# Editing a minibinder against a CBS domain-containing protein from Sulfolobales

Target sequence: MSFLYHIIGKSIYSLNLYYLFSYTMINMKEEFVKEYMKTRVITVGRNTMLKEVTRIMTDNNVGSVIVVDNGKPIGIITERDVVRAIGKGKSLDTIAEEIMTASLITIKEDSPITGALSLMRTYNIRHLPVIDYDGNLRGIISIRDIARAIDDILEG

Starting binder: MTEREKIAKKAREKLEKALENANSDEAFEAYKEVMRELLLNAPDEDEQFIAFDIMENDLPEVYQEYLEKQ

Structure prediction before any mutation:
């Protein structure tokens, strides 16, 4: 590759790669979590027993619930967490706080969806509880919701 | 071959074929369409997660190769 072609070719590649990625990311940055989140979040209290957690999950046809205390999300319980708890011999009287994933990664409702995707990839998770500035639970956003946002952008 | 590798190979091959005789506008539309298909045809959230990774790390390489041929 000649010196001139290398400089021009590299610049062309950088601009086009930047354009394709930036077009998608720029449009995603103007789409906010609150626009795509689900606002009906199925929750349980910290002292809700596992038996009741599973009944709530079944009755509401959900694969996870957010554990709340005084309106604030403190953890998440997924179907995988339930299976793990039973597999380890936990009784149905075990409380939500004891089986939940407590290192909860959250996002603000006025954050761009690119921020949600970044957190999901960084922490290898598929769902984020959405909070307001006071830390109160406002909704939940999933990677499927982000995919829907991308589809909306790419159609336009 | 891992699931990620299988999905990536299929997506790369589809984009490569769509780019074979594409002009710049056609190439951009082909890229967008492959991204949409990768995300929307993912059967579950784990595959959607993989799809986002492929969009960011694999598909740009294919497009770069197309640009080298222009």

All structures and binding effects here are computed predictions, not experimental measurements.

## Step 1: positions 49 and 63

The binder's third helix takes two edits, F to M at position 49 and Y to K at position 63. F49 packs against target M120, R121, N124, R126 and I143, and Y63 against target L20.

The result is expected to be a stronger binder and becomes the reference, the design that further edits build on. In a shifted pose, M49 keeps those neighbors except N124, while K63 meets target F21. Flexible methionine may fit better between the arginines, though either edit could be responsible.

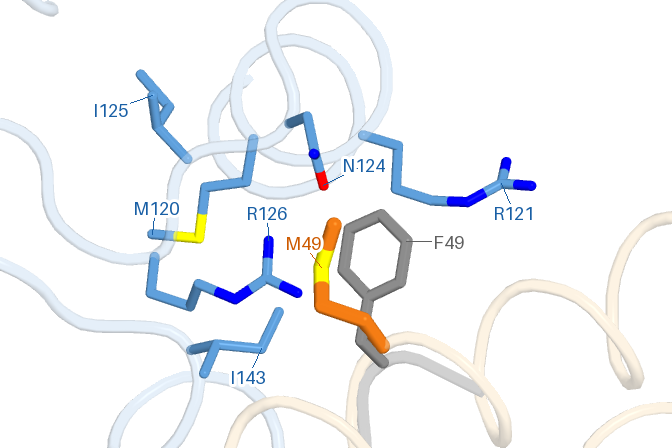
F to M at position 49 near target M120, R121, R126 and I143, with the old side chain gray, the new orange and target residues blue. Each close-up shows one of several predicted models, with close polar atoms joined by dashes; the text goes by what most predictions agree on, which may be fewer bonds.

## Step 2: positions 46 and 60

In the same helix, D to I at position 46 comes with P to F at position 60. D46 forms a salt bridge with target R126; P60 has no steady partner.

This is expected to be a much weaker binder. No reliable pose emerges, possibly because isoleucine cannot pair with the arginine's charge.

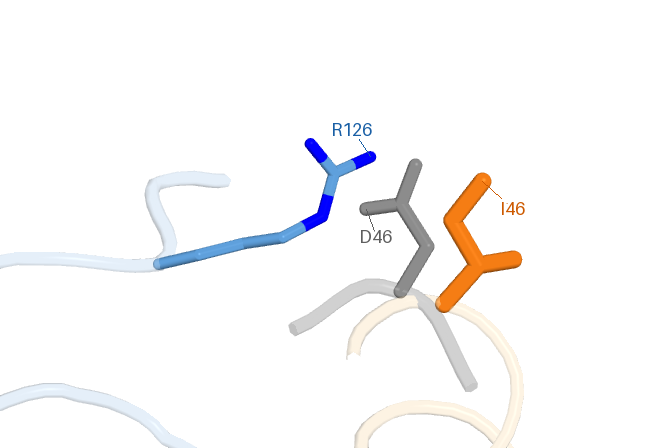
D to I at position 46, beside target R126.

## Step 3: positions 60 and 64

Next come P to T at position 60 and Q to Y at position 64. Neither old residue touches the target consistently.

A weaker binder is expected. Y64 reaches target Y18 and T60 stays free, but binder M49 and E56 stop packing on target M120 and R121, respectively. Those losses may outweigh the new contact.

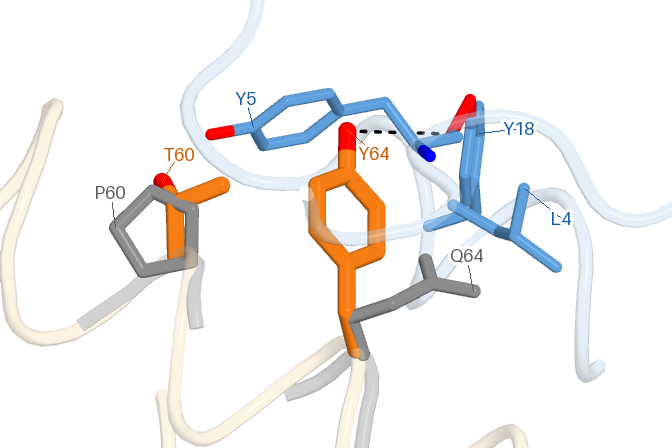
The edits at positions 60 and 64 near target L4, Y5 and Y18, with the old binder overlaid on the new pose.

## Step 4: positions 31 and 49

The edits are Y to P at position 31, in the second helix, and M to E at position 49. Y31 rests on target F21, and M49 on target M120, R121, R126 and I143.

The variant is expected to bind much more weakly and has no dependable pose. Proline may disrupt the helix, while glutamate puts charge where methionine packed.

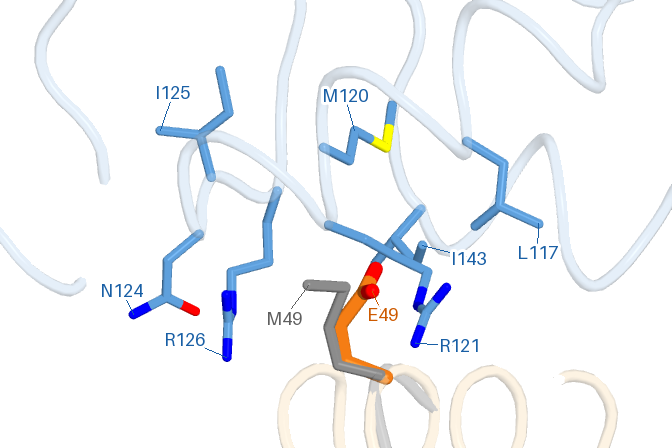
M to E at position 49, overlaid on the earlier pose near target M120, R121, R126 and I143.

## Step 5: positions 49 and 63

Here M to D at position 49 joins K to I at position 63. M49 lies in the target patch around M120 and I143, and K63 against target F21.

The prediction is a much weaker binder, with placement uncertain. Short, charged aspartate probably cannot replace methionine's packing, although isoleucine may contribute.

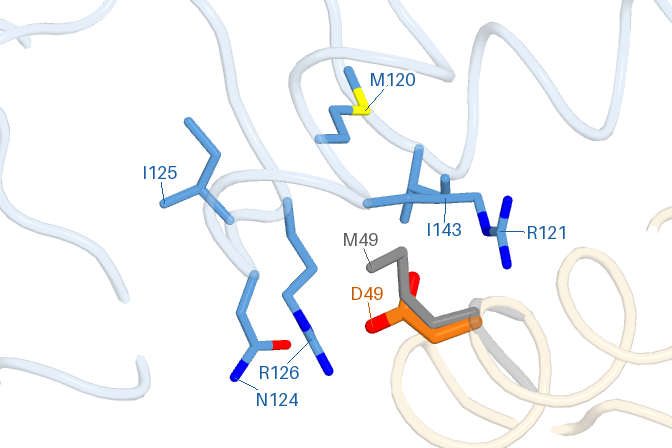
M to D at position 49, overlaid on the earlier pose near target M120, R121, R126 and I143.

## Step 6: positions 45 and 56

The third helix gets E to W at position 45 and E to F at position 56. E45 packs on target R126 and I143, hydrogen-bonds to H127 and forms a salt bridge with R144. E56 touches target R121.

Much weaker binding is expected, and no convincing complex forms. Swapping acids for bulky rings probably suits this arginine-rich surface poorly.

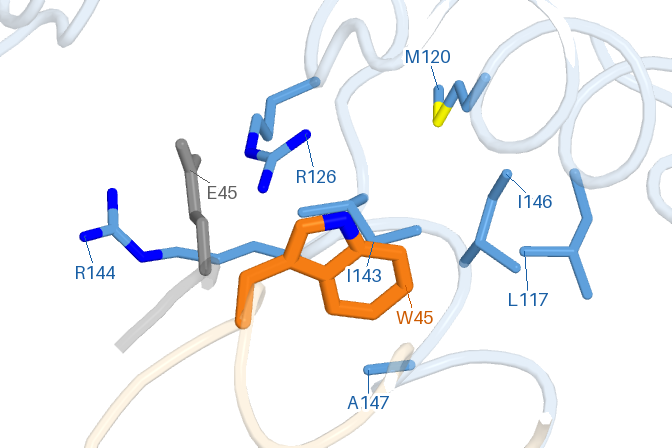
E to W at position 45, overlaid on the earlier pose near target R126, I143 and R144.

## Step 7: positions 49 and 60

M to E at position 49 is now paired with P to L at position 60. M49 contacts target M120, R121, R126 and I143; P60 lacks a regular partner.

This is expected to be a weaker binder. The pose moves, with L60 reaching target N16 and L20. E49 forms a salt bridge with R126 but loses methionine's other contacts, suggesting that charge pairing cannot replace packing here.

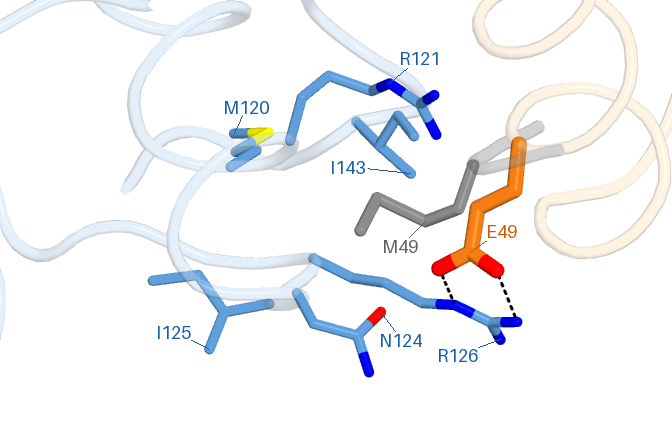
M to E at position 49, among target M120, R121, R126 and I143.

## Step 8: positions 39 and 52

L to E at position 39, in the second helix, accompanies F to Y at position 52, in the third. Both old residues touch target I150, and F52 also packs on target L117, I143, I146 and A147.

A much weaker binder is expected, with no trustworthy pose. Both edits put polar groups against a hydrophobic patch, where shedding their water is probably costly.

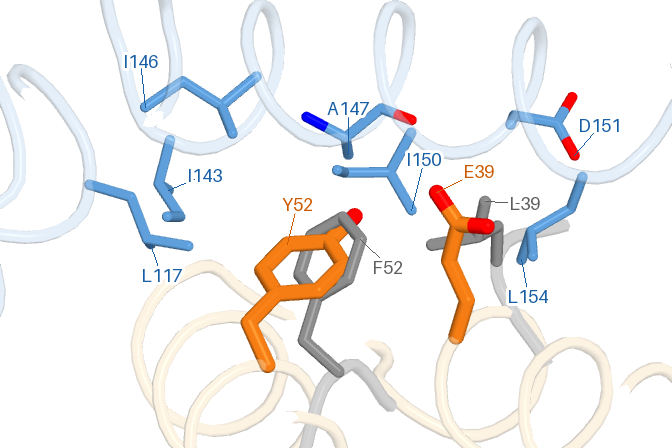
The edits at positions 39 and 52, facing target L117, I143, I146, A147 and I150.

## Step 9: positions 43 and 45

The edits are P to K at position 43, in a loop, and E to D at position 45. P43 has no lasting contact, while E45 engages target R126, H127, I143 and R144.

This variant is expected to be a stronger binder and becomes the reference. K43 only grazes R144. D45 packs on R126, I143 and R144 without glutamate's hydrogen bond or salt bridge. Binder L39 and L40 gain target A147 and D151, respectively, so the second helix may seat better.

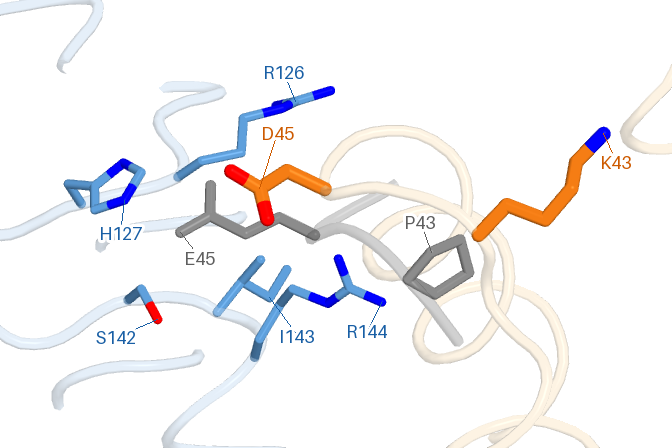
The edits at positions 43 and 45, near target R126, H127, I143 and R144.

## Step 10: positions 56 and 64

E to M at position 56 comes with Q to Y at position 64. E56 now has a salt bridge with target R121, and Q64 brushes target H6, K10 and Y18.

The expectation is a weaker binder. The pose shifts: M56 packs on target F21 and R121, and Y64 skims target Y13 and S14. The lost salt bridge is a plausible cause.

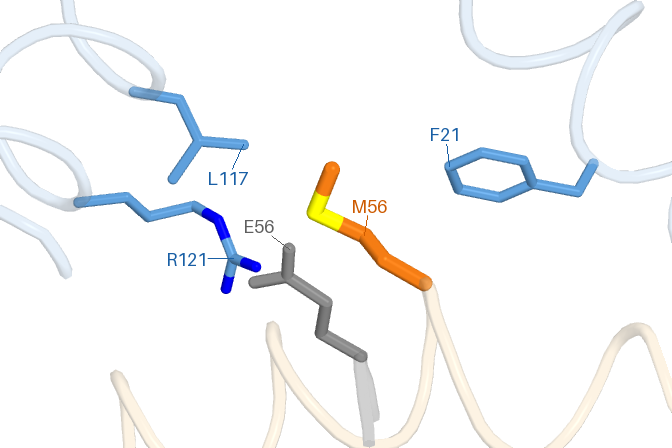
E to M at position 56, near target F21, L117 and R121.

## Step 11: positions 56 and 60

This step combines E to M at position 56 with P to T at position 60. E56 pairs with target R121, whereas P60 has no stable contact.

It is expected to be a much weaker binder. M56 touches R121 without pairing charges, T60 finds no partner, and binder L39 leaves target A147. The salt bridge is again suspect, though the contacts don't explain the larger drop.

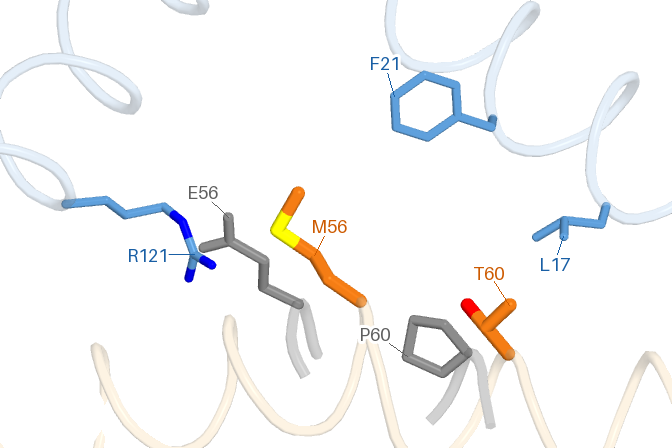
The edits at positions 56 and 60, with target L17, F21 and R121.

## Step 12: positions 28 and 48

F to L at position 28, in the second helix, joins Q to F at position 48, in the third. F28 covers target L17, L20 and F21, and Q48 meets target I143, R144 and A147.

Weaker binding is expected. In an altered pose, L28 retains only L20. F48 keeps glutamine's neighbors, but binder L39 loses A147. Reduced coverage at 28 or crowding at 48 could be responsible.

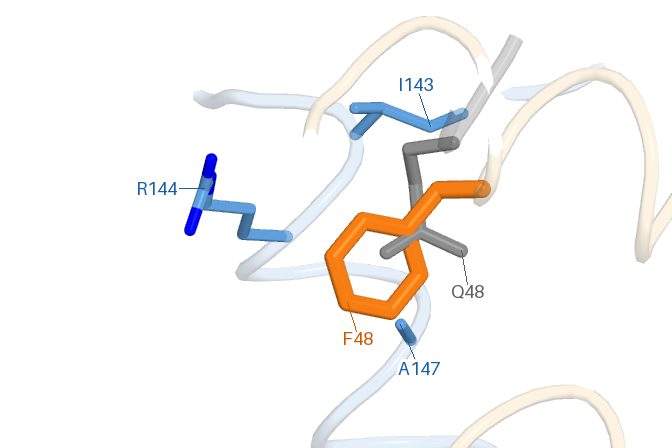
Q to F at position 48, against target I143, R144 and A147.

## Step 13: positions 60 and 64

P to T at position 60 and Q to Y at position 64 return on the current reference. P60 has no steady contact, and Q64 lightly touches target H6, K10 and Y18.

Binding is expected to be about unchanged, so the reference stays. Y64 packs on Y18 and T60 remains free. The losses around target M120 and R121 from step 3 don't recur, which may explain the milder result.

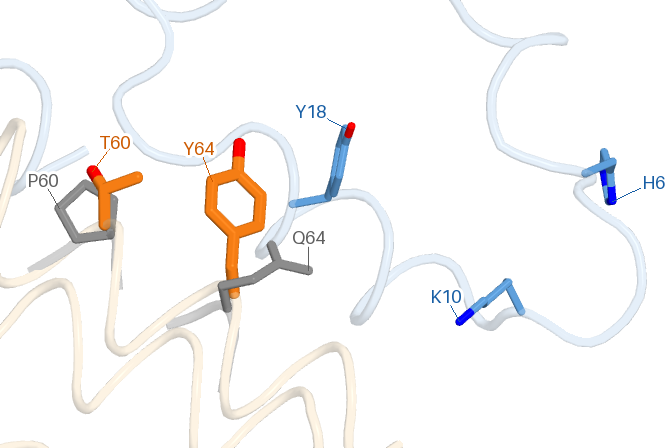
The edits at positions 60 and 64, near target H6, K10 and Y18.

## Step 14: positions 31 and 48

The edits are Y to F at position 31 and Q to T at position 48. Y31 leans on target F21, and Q48 on target I143, R144 and A147.

A stronger binder is expected, and it becomes the reference. The pose shifts, placing F31 on target L20 and Y23, while T48 keeps I143 and R144. Binder F28 gains target T24, and D53 packs on target R121. Losing the hydroxyl may suit the hydrophobic surface, or smaller threonine may ease the fit.

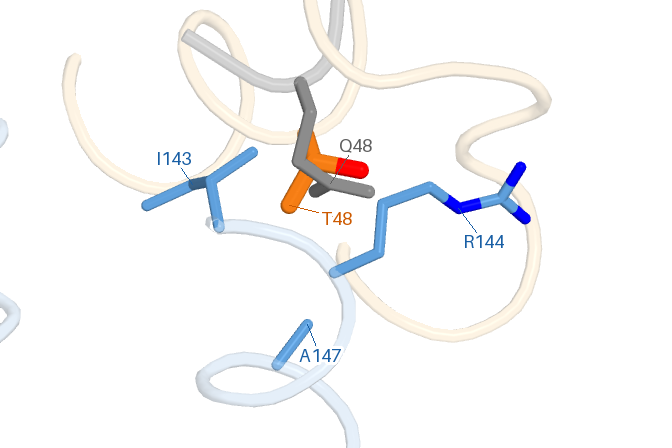
Q to T at position 48, beside target I143, R144 and A147.

## Step 15: positions 27 and 55

A to K at position 27, in the second helix, comes with M to L at position 55, in the third. A27 just reaches target Y23, and M55 packs on target F21.

This is expected to be a much weaker binder. K27 finds no steady partner and L55 keeps F21, but the pose moves, breaking binder F28's packing on target T24 and D53's on R121. Either side chain might disturb the fit.

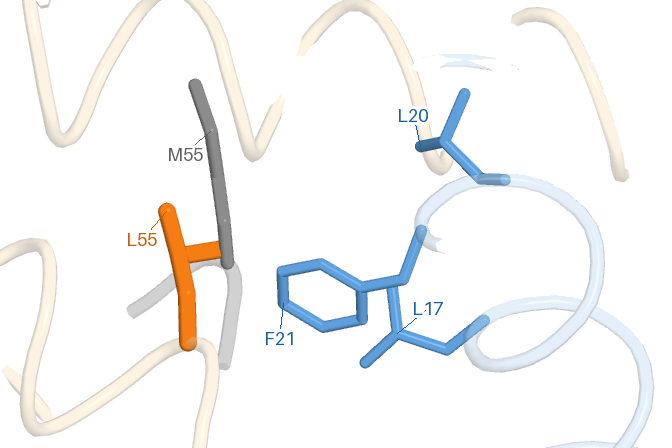
M to L at position 55, near target L17, L20 and F21.

## Step 16: positions 27 and 48

A to V at position 27 accompanies T to W at position 48. A27 grazes target Y23, while T48 sits on target I143 and R144.

Here a much weaker binder is expected. V27 makes no consistent contact. W48 adds target A147, but the pose shifts and binder K43 loses a backbone hydrogen bond to R144. As in step 12, a large ring at 48 may crowd the interface.

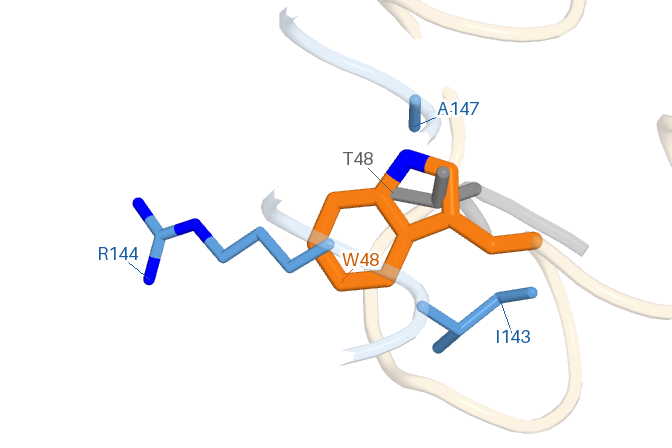
T to W at position 48, against target I143, R144 and A147.

## Step 17: positions 49 and 63

The edits are M to L at position 49 and K to A at position 63. M49 contacts target M120, R121 and R126, and K63 target Y23.

The variant is expected to be a weaker binder. In a shifted pose, L49 touches target R121 and I143, and A63 meets target F21. Branched leucine may lack methionine's reach, though shortening lysine could also matter.

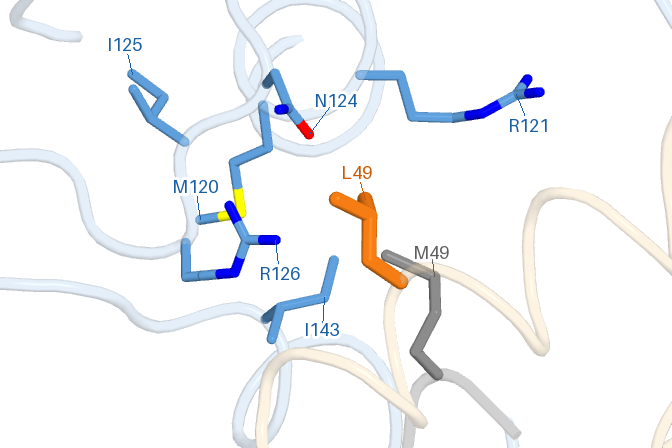
M to L at position 49, among target M120, R121, R126 and I143.

## What this target wants from a binder

The best design comes from step 14 and carries the edits of steps 1, 9 and 14. It is expected to be a much stronger binder than the start.

Final binder: MTEREKIAKKAREKLEKALENANSDEAFEAFKEVMRELLLNAKDDDETMIAFDIMENDLPEVKQEYLEKQ

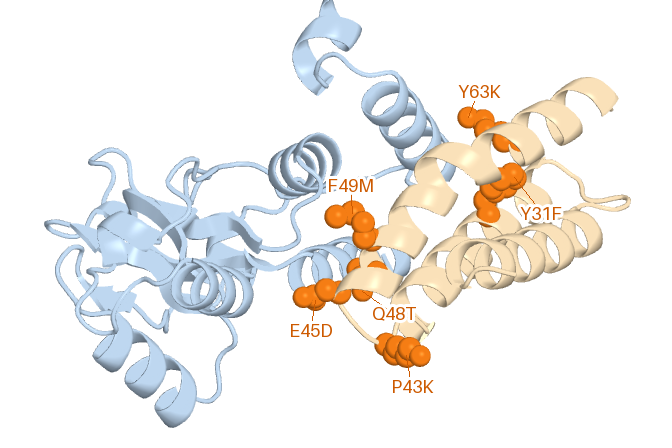
The final complex, with the target pale blue, the binder pale orange and side chains that differ from the start as orange spheres.

Since edits came in pairs, individual preferences are inferences. The predictions favor a hydrophobic center, with binder F52 and L39 covering the target patch around A147 and I150. Binder F31, M35 and M55 pack around target L20 and F21, with F28 on neighboring T24.

Around that center, they favor acids facing the target's arginines: binder D45 and D46 by R126, and D53 and E56 by R121. Binder R36 pairs with target D151. Position 49 appears to need a flexible, nonpolar side chain such as methionine, and position 48 a compact one such as threonine.

The predictions argue against polar groups at 39 and 52, acids at 49, large rings at 48 and proline at 31. They also disfavor hydrophobic replacements for the acids at 45, 46 and 56, and possibly anything larger than alanine at 27.